The target is thiamine diphosphokinase from Peptococcaceae.

Target sequence: MRCVIFANGEINNYNHHKKYLKDSDYIICVDGGARHAEALKIIPQMLIGDFDSIAESTLEKFLSAGSQVKRYPPEKDQVDTELAIIEAIKLKPEQILLMGVLGDRLDHTLANIQLLVIPAAKEIECCIISDCHMISLIMPEHTAVIEGKPGDLLSLLPLTQTVQGVNSYGLKWNLHDSVFTFNQPLGISNVLQGESAWVKIKAGIMLLIKVFEPDI

Starting nanobody, numbered sequentially along the chain: QVQLVESGGGLVQAGGSLRLSCAASGFIFSDHNMYWYRQAPGKEREWVAAIGTEFGTIRYADSVKGRFTISRDNAKNTVYLQMNSLKPEDTAVYYCNVKVYRRGQPEQEYWGQGTQVTVSA

Predicted starting complex, target first:
Amino acid sequence: MRCVIFANGEINNYNHHKKYLKDSDYIICVDGGARHAEALKIIPQMLIGDFDSIAESTLEKFLSAGSQVKRYPPEKDQVDTELAIIEAIKLKPEQILLMGVLGDRLDHTLANIQLLVIPAAKEIECCIISDCHMISLIMPEHTAVIEGKPGDLLSLLPLTQTVQGVNSYGLKWNLHDSVFTFNQPLGISNVLQGESAWVKIKAGIMLLIKVFEPDI
Amino acid sequence: QVQLVESGGGLVQAGGSLRLSCAASGFIFSDHNMYWYRQAPGKEREWVAAIGTEFGTIRYADSVKGRFTISRDNAKNTVYLQMNSLKPEDTAVYYCNVKVYRRGQPEQEYWGQGTQVTVSA
């Protein structure tokens, strides 16, 4: 099973996001993230939060359609997206997609990227889909397969002090048992040479960011 | 109906190679992670390898890393397990596996019949 989480951040291109949705997805909305399911004409399986940023008509519509509701008191110590990830993990999914988690507040964006470590620690694949980016982690002993078109941009950034044994294939600048250190810009703006590439690491945690070309 | 049919098992000498195939039907193959498990006589079934979908990864059990390669062909609805440098400890029945979720239904797990792999010393 795959879970999809809609959080409260902006989505400006619903047609782009719709391409990644499947009829077999288990949909979770966090607070105002429910508006994204409404815009996409999807009935979520679960609604989470304190619901202070959701229209009452939207909440009533989804309750009437059979959505499960989990109310949480306001918590100063927890990010709403974190609560949704924790609830998704209880379903023992094979994969989690996060949507509506990036925005113009850099602090919220960085915090939501850090949350990818939670499902990764449970060996659950997780990525963020936004209007312009796909963001995921590369864990030791896991091969990340990247699909796209020749010329697609991607960046590799260490999330740990070091990342060791970095190897790749199908990139313009392939890596051969390379070492990345925090604050080195070595992995920025790499390029797919064909329709697929792979990256794997032996130790550490690597951030993978793929750039989507905008639909113009 | 979901169906998984393994093939390619057999008897092989230690150090040899086999390629297992699993033909799948009754679900959208490209939308689902595919798994290989094995069960040696008198042992519990153990996970061997996994292959994800879009945004997914390829993963292996420690006991088979560097020797086994999982792959898939979405056009043929088939998952493969290339087994190289086989050891007597790899002797088992090998099973193909998928978990299928449809909205409004519980997630269901499906298994093939299995294919016997026997590695002689």
């Amino acid at each position: 099973m795959r879970c999809v989480i809609f959080a409260n951040g902006e989505i400006n291109n619903y047609n782009h996001h719709k391409k990644y949705l499947k009829d077999s997805d288990y949909i979770i909305c966090v607070d105002g993230g429910a508006r994204h399911a409404e815009a996409l004409k999807i009935i979520p399986q679960m609604l989470i939060g304190d619901f202070d940023s959701i229209a009452e008509s939207t909440l009533e519509k989804f309750l009437s359609a059979g959505s499960q509701v989990k109310r949480y008191p306001p918590e100063k110590d927890q990010v709403d997206t974190e609560l949704a990830i924790i609830e998704a993990i209880k379903l023992k999914p094979e994969q989690i997609l996060l949507m509506g988690v990036l925005g113009d507040r850099l602090d919220h964006t960085l915090a939501n990227i850090q949350l990818l470590v939670i499902p990764a620690a449970k060996e659950i694949e997780c990525c963020i889909i936004s209007d312009c980016h796909m963001i995921s982690l590369i864990m030791p002993e896991h091969t990340a397969v990247i699909e796209g078109k020749p010329g697609d941009l991607l960046s590799l950034l260490p999330l740990t002090q070091t990342v060791q044994g970095v190897n790749s294939y199908g990139l313009k600048w392939n890596l051969h048992d390379s070492v990345f250190t925090f604050n080195q810009p070595l992995g920025i703006s790499n390029v797919l040479q064909g329709e697929s590439a792979w990256v794997k690491i032996k130790a550490g945690i690597m951030l993978l960011i793929k750039v989507f070309e905008p639909d113009i | 109906q979901v169906q998984l049919v393994e093939s390619g098992g057999g008897l092989v000498q230690a150090g040899g190679s086999l390629r297992l195939s699993c033909a799948a039907s009754g679900f959208i193959f490209s939308d689902h992670n595919m798994y290989w498990y094995r069960q040696a006589p008198g042992k519990e079934r153990e996970w061997v390898a996994a292959i994800g979908t879009e945004f997914g990864t390829i993963r292996y059990a420690d006991s088979v890393k560097g020797r086994f390669t999982i792959s898939r062909d979405n056009a043929k609805n088939t998952v493969y397990l290339q087994m190289n440098s086989l050891k007597p400890e790899d002797t088992a029945v090998y099973y193909c596996n998928v978990k299928v979720y449809r909205r409004g239904q519980p997630e269901q797990e499906y298994w093939g019949q299995g294919t016997q792999v026997t590695v002689s010393a």

All structures and binding outcomes here are computed rather than measured, and reflect how a structure prediction model rates each mutant's interface.

## Mutant 1: D31→S

Problem: What happens when the binder's CDR1 takes the change D31→S?

Solution: The mutant is far less likely to bind, by the model. D31 forms a salt bridge with target K22 and also hydrogen-bonds to it through the backbone. With serine, the model cannot place the binder reliably, which suggests that the charge pairing matters. The starting design stays.

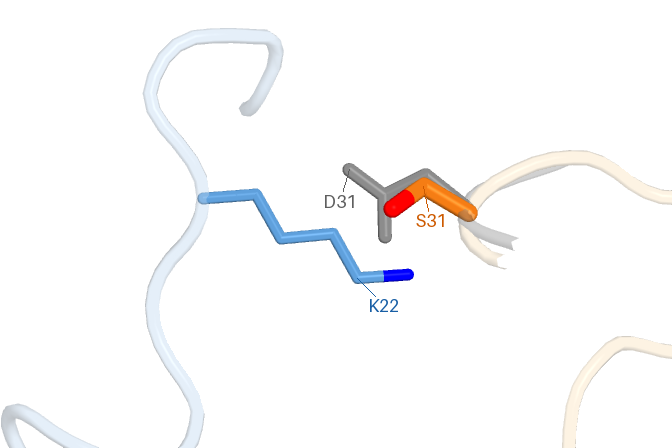
D31→S overlaid on the earlier pose near target K22, with the old side chain gray, the new one orange and the target residue blue. Throughout, dashed lines are the polar contacts of just the one model drawn; the text follows the consensus of the predictions, so the two can differ.

## Mutant 2: H32→F

Problem: How does the binder fare with H32→F, one position along CDR1?

Solution: The model finds it more likely to bind. H32 has no stable contact, whereas F32 rests against S24 in a target loop, and binder D31 gains a hydrogen bond to the same serine. The more hydrophobic ring may help settle CDR1 there. This becomes the best design so far.

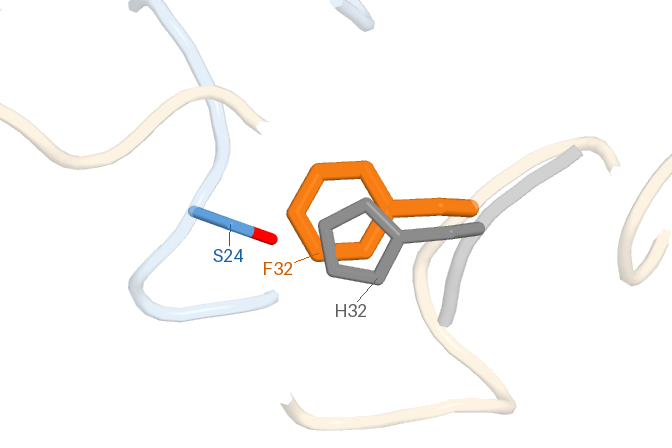
H32→F beside target S24.

## Mutant 3: G56→R and R59→Q

Problem: What follows from making G56→R and R59→Q together in CDR2?

Solution: Binding becomes far less likely, by the model. G56 lies close to target Q95, E125 and V145, and R59 leans on target H142. The mutant has no dependable pose. Arginine may crowd the glycine's space, or glutamine may be a poor substitute at 59, but the effects cannot be separated. Neither change is kept.

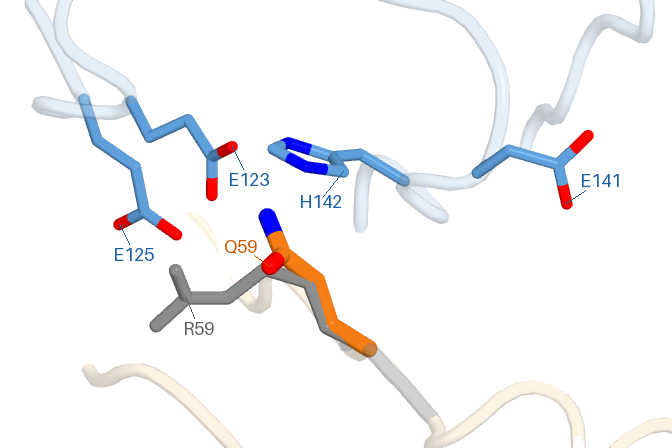
R59→Q overlaid on the earlier pose, with target E123, E125, E141 and H142.

## Mutant 4: N33→A and E54→T

Problem: What is the effect of N33→A in CDR1 with E54→T in CDR2?

Solution: By the model, this pair is far less likely to bind. N33 touches target E94, while E54 lies against target Y20 and makes a backbone hydrogen bond to target Q95. Shorter side chains might leave gaps, though the new pose is too uncertain to show this or single out either change. Both are dropped.

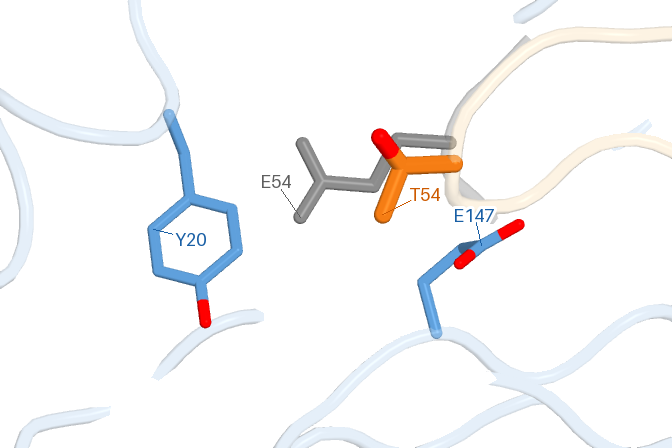
E54→T with target Y20 and E147.

## Mutant 5: Y101→N and E107→S

Problem: How does the design respond to Y101→N and E107→S in CDR3?

Solution: Its predicted chance of binding falls steeply. Y101 covers target M1, S24 and Y26, and E107 hydrogen-bonds to the backbone of M1. Serine would remove a like-charge pairing with target E94, yet no convincing complex emerges. The smaller side chains probably give up too much contact between them, and both changes are set aside.

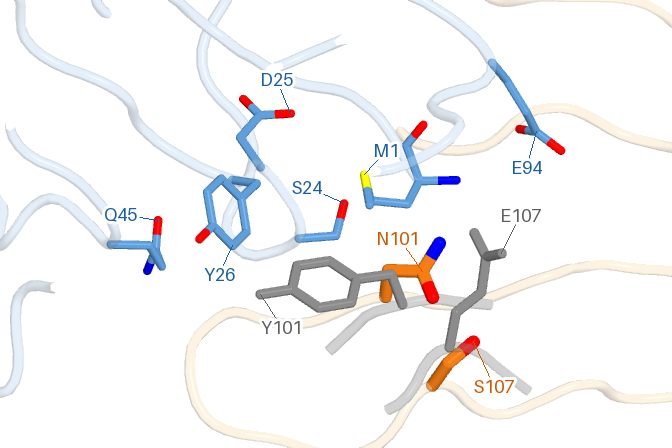
Y101→N and E107→S with target M1, S24, D25, Y26, Q45 and E94.

## Mutant 6: F32→L

Problem: What does F32→L do in CDR1?

Solution: It leaves the design far less likely to bind, by the model. F32 sits against target S24, and with leucine the binder's placement becomes uncertain. Since both histidine and leucine fare worse, this position seems to favor a side chain that is both flat and nonpolar. F32 remains.

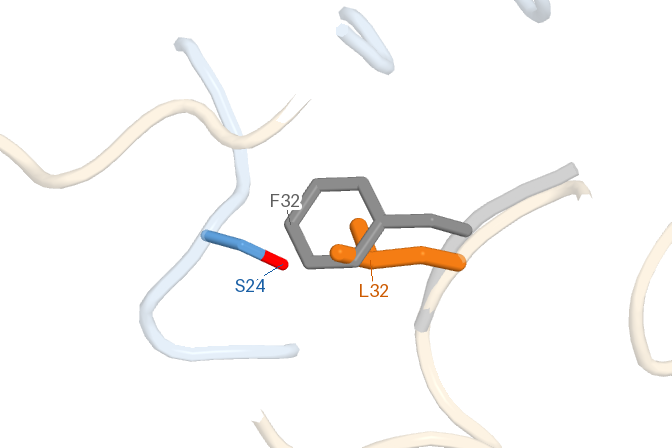
F32→L beside target S24.

## Mutant 7: N33→Y

Problem: Where does the CDR1 change N33→Y leave the design?

Solution: The mutant is more likely to bind, according to the model. N33 reaches only target E94. Tyrosine keeps that contact, extends across target strand residues Q95 and E125, and hydrogen-bonds to E125. A broad ring tipped with a hydrogen-bond donor appears to suit this acidic patch. Y33 joins F32 in the best design so far.

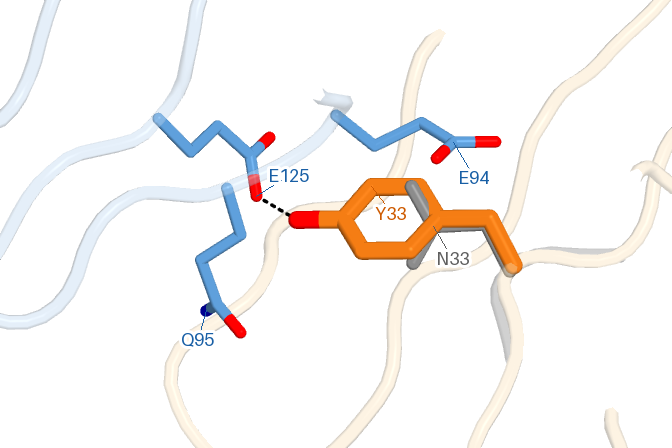
N33→Y with target E94, Q95 and E125.

## Mutant 8: G56→H

Problem: What comes of G56→H in CDR2?

Solution: The model rates it about as likely to bind as before. Glycine only grazes target Q95, E125 and V145. Histidine lies against V145 and forms a backbone-to-backbone hydrogen bond with it, but binder E54 loses contact with target Y20. The gain and loss may cancel, and G56 is retained.

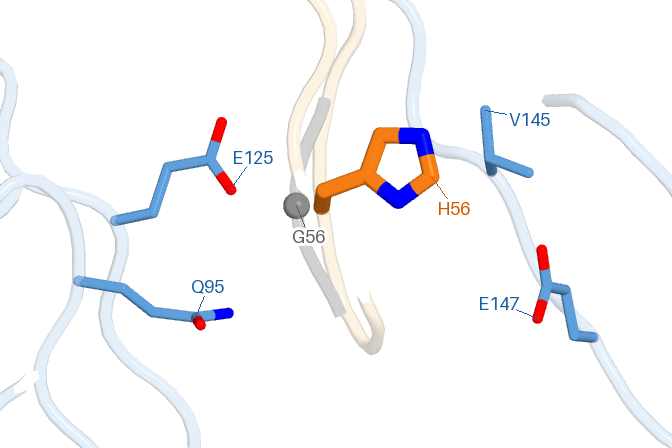
G56→H with target Q95, E125, V145 and E147.

## Mutant 9: D31→W and R59→Y

Problem: How do D31→W in CDR1 and R59→Y in CDR2 affect the design?

Solution: Together they make binding far less likely in the model. D31 forms a salt bridge with target K22 and a hydrogen bond with S24, while R59 pairs with target E123 and touches H142. Neutral aromatic rings cannot make either salt bridge, which may be why no reliable pose is found. Neither change carries forward.

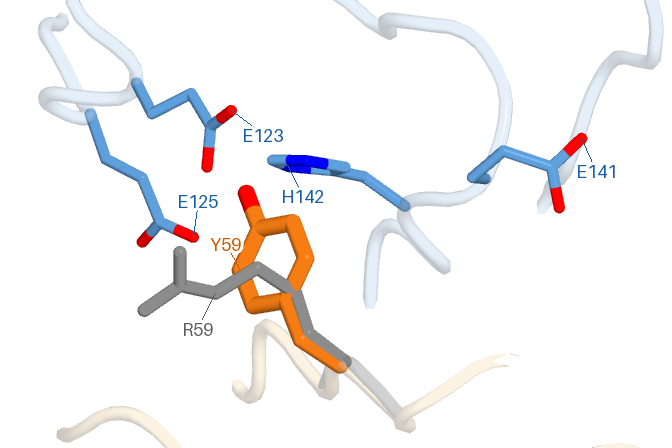
R59→Y overlaid on the earlier pose, with target E123, E125, E141 and H142.

## Mutant 10: I58→T

Problem: What happens with I58→T in CDR2?

Solution: The design is less likely to bind, by the model. I58 pairs its backbone with that of target T143 and rests against V145, both in a target strand. Threonine merely brushes target H142 and T143. Isoleucine's hydrophobic contact probably helps hold the backbones together, so even a backbone bond can depend on the side chain. I58 stays.

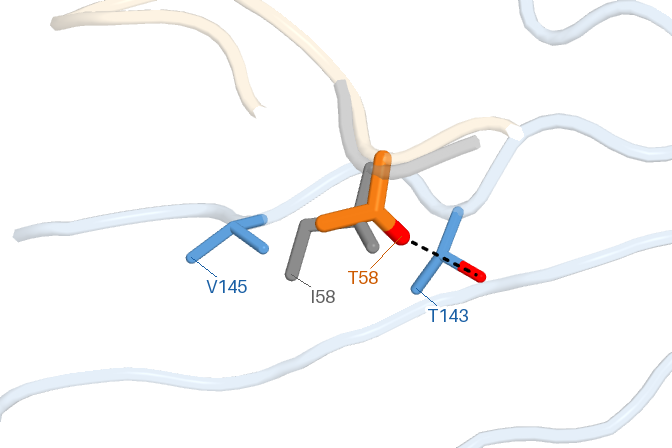
I58→T with target T143 and V145.

## Mutant 11: D31→T

Problem: How does the binder fare with D31→T in CDR1?

Solution: The model judges it far less likely to bind. D31 engages target K22 and S24, while the threonine mutant cannot be positioned with confidence. As with serine, a hydroxyl seems unable to replace a negative charge facing the lysine. The best design so far keeps D31.

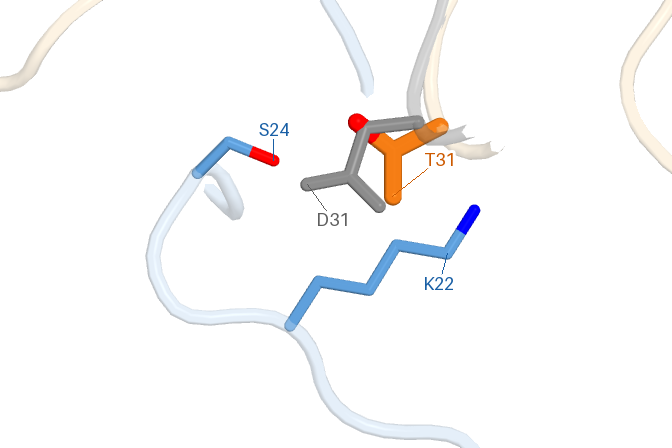
D31→T overlaid on the earlier pose, with target K22 and S24.

## Mutant 12: Y35→E

Problem: What is the effect of Y35→E in CDR1?

Solution: Binding is less likely, by the model. Y35 touches target E94 and hydrogen-bonds to it, whereas glutamate holds no lasting contact. The change replaces a donor with a negative charge that E94 would be expected to repel. Y35 is kept.

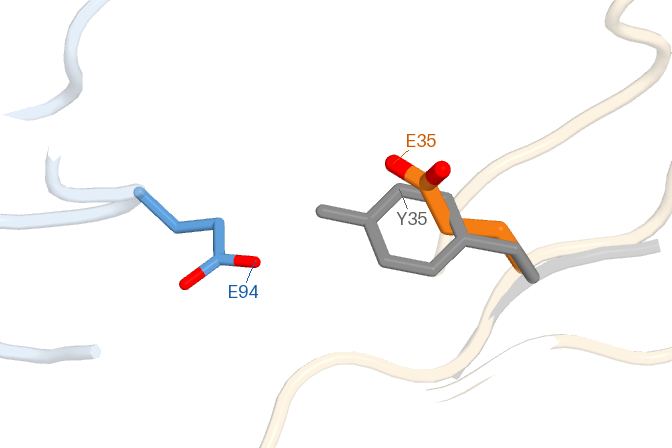
Y35→E beside target E94.

## Mutant 13: E107→P

Problem: What does E107→P do in CDR3?

Solution: It lowers the modelled likelihood of binding. E107 lies against target M1 and hydrogen-bonds to its backbone, while proline scarcely reaches it. That loss, or proline's constraint on the loop, apparently outweighs both the removal of a like charge near target E94 and a new hydrogen bond from binder T53 to target Q95. E107 remains.

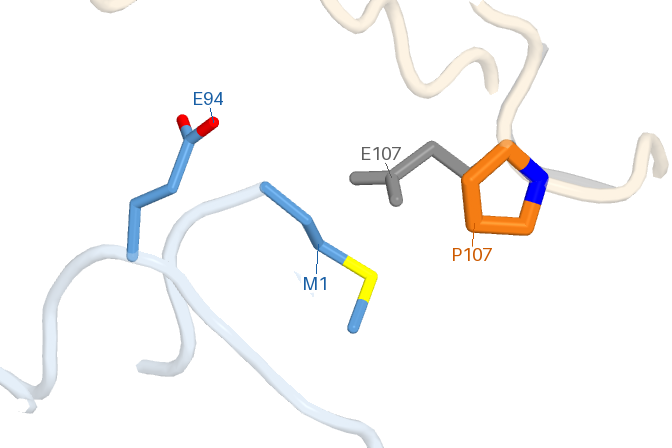
E107→P with target M1 and E94.

## Mutant 14: Y33→R and F55→S

Problem: What follows from Y33→R in CDR1 with F55→S in CDR2?

Solution: This mutant is far less likely to bind, by the model. Y33 spans target E94, Q95 and E125, and F55 nestles among target Y20, L97, C127, I129 and M134. Serine is unlikely to cover that hydrophobic patch, but with two changes and no trustworthy pose, its share of the loss is unknown. Both are discarded.

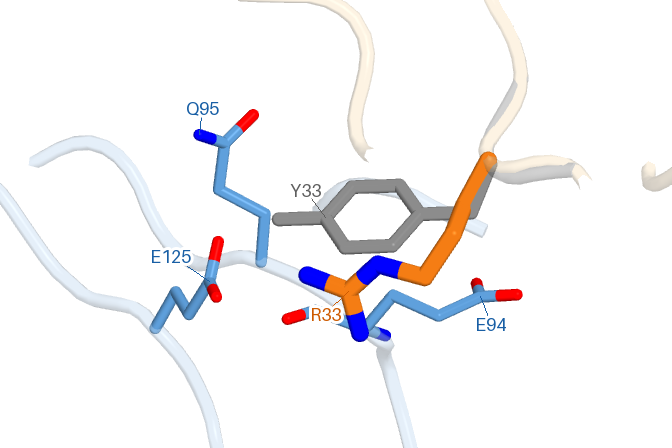
Y33→R overlaid on the earlier pose, with target E94, Q95 and E125.

## Mutant 15: T57→H and R103→A

Problem: How does the design respond to T57→H in CDR2 and R103→A in CDR3?

Solution: The model makes it far less likely to bind. T57 hydrogen-bonds to target E125 and touches H142 and T143, while R103 hydrogen-bonds to the target backbone at K22, D23 and D25. The mutant's pose is unresolved. Alanine cannot supply arginine's bonds, and histidine may be too bulky, so either could be responsible. Neither is adopted.

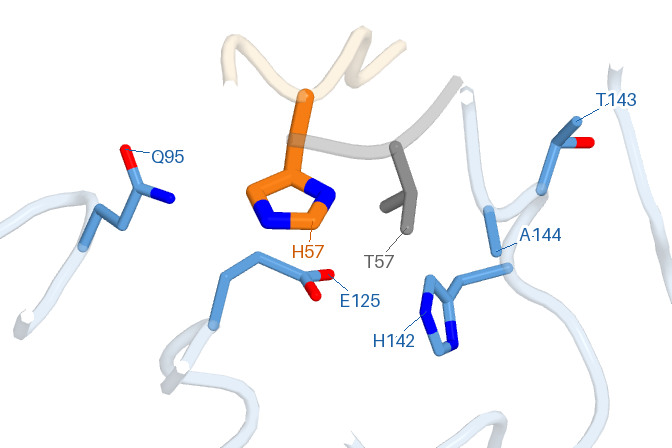
T57→H with target Q95, E125, H142, T143 and A144.

## Mutant 16: Y33→M and E54→K

Problem: What comes of pairing Y33→M in CDR1 with E54→K in CDR2?

Solution: Binding is predicted to be far less likely. M33 still touches target E94 and Q95 but lacks tyrosine's contact and hydrogen bond with E125. K54 meets target E147 instead of Y20 and Q95. Binder F55 also loses its backbone bond to target Q95 and its contact with C127, suggesting that the disturbance spreads along CDR2. The best design so far is unchanged.

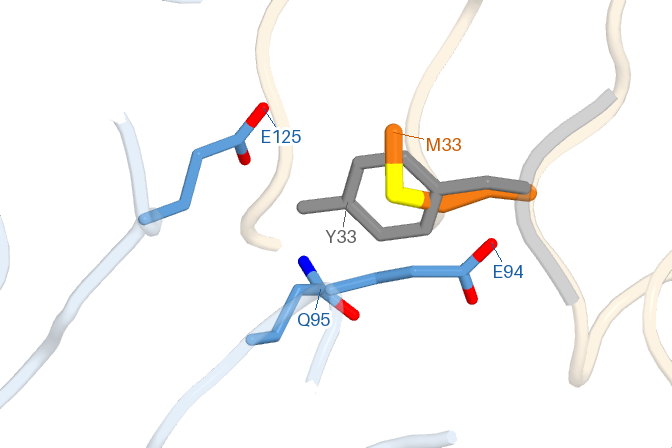
Y33→M with target E94, Q95 and E125.

## Mutant 17: T53→S and T57→G

Problem: What happens when CDR2 takes both T53→S and T57→G?

Solution: The design becomes more likely to bind, by the model. Position 53 only skims the target before and after. G57 keeps the backbone hydrogen bond to target E125 but sheds threonine's other contacts, and binder R59 now rests against target E123. These contacts do not clearly explain the gain, though smaller residues may let the loop settle better. Both changes carry forward.

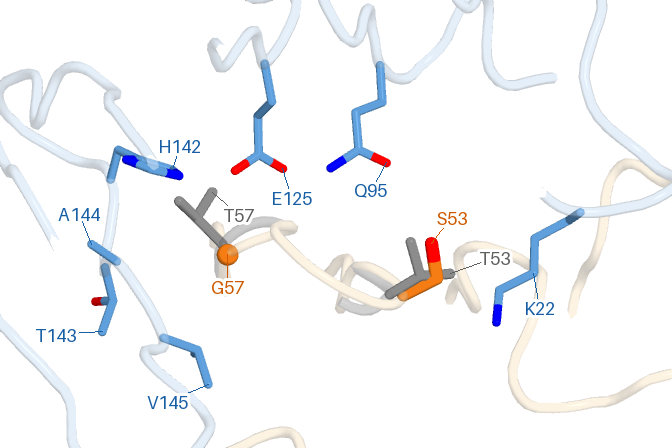
T53→S and T57→G with target K22, Q95, E125 and H142 through V145.

## Mutant 18: G56→L and R59→K

Problem: Where do G56→L and R59→K, both in CDR2, leave the design?

Solution: By the model, it is far less likely to bind. G56 sits just off target Q95, E125 and V145, and R59 lies against target E123 and H142. No reliable complex is predicted, although lysine preserves the charge. Arginine's shape may matter, or leucine may fit poorly, but bulk alone is a doubtful explanation because histidine is tolerated at 56 in mutant 8. Neither change is kept.

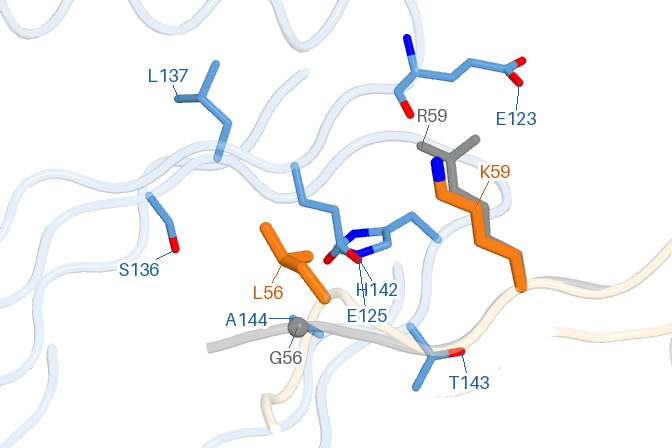
G56→L and R59→K overlaid on the earlier pose, with target residues including E123, E125, H142 and T143.

## What the target wants from a binder

The best design overall carries H32→F, N33→Y, T53→S and T57→G, and the model finds it far more likely to bind than the starting nanobody.

Final sequence: QVQLVESGGGLVQAGGSLRLSCAASGFIFSDFYMYWYRQAPGKEREWVAAIGSEFGGIRYADSVKGRFTISRDNAKNTVYLQMNSLKPEDTAVYYCNVKVYRRGQPEQEYWGQGTQVTVSA

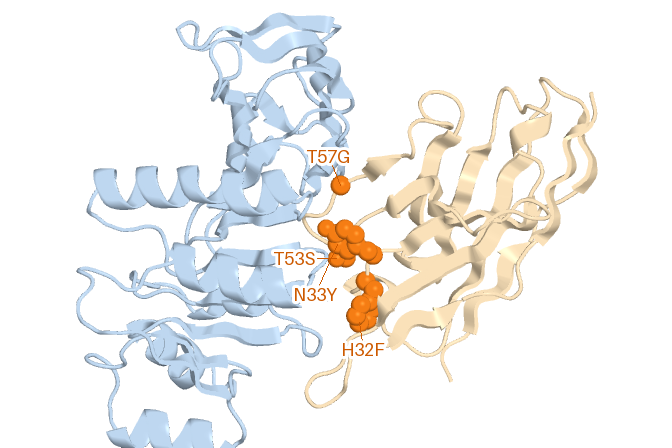
The whole final complex, with the target pale blue, the binder pale orange and the side chains that differ from the start as orange spheres.

In CDR1, the predictions favor aspartate at 31 beside target K22 and S24, phenylalanine at 32, and tyrosines at 33 and 35 that donate hydrogen bonds to target E125 and E94, respectively.

In CDR2, the favored design sets F55 into the target's hydrophobic patch and holds nonpolar I58 along the target strand at T143 and V145. It has small residues at 53 and 57, acidic E54 paired with target K22, and R59 against target E123 and H142. In CDR3, Y101 covers target M1 and S24 through Y26, R103 bonds to the target's loop backbone, and E107 holds target M1. Binder K65 and K99 add salt bridges to target E141 and E94, though neither is tested. Positions 53, 54, 55, 57, 59, 101 and 103 change only in pairs, so their individual roles are inferred from contacts.

The predictions disfavor swapping the charge at 31 for a small hydroxyl side chain, replacing the ring at 32 with leucine, pointing an acid from 35 toward target E94, and putting threonine at 58 or proline at 107. Even conservative changes deserve caution, and contact alone is an incomplete guide: histidine at 56 adds a hydrogen bond with no predicted gain, while the pair that includes glycine at 57 gives one up and is favored.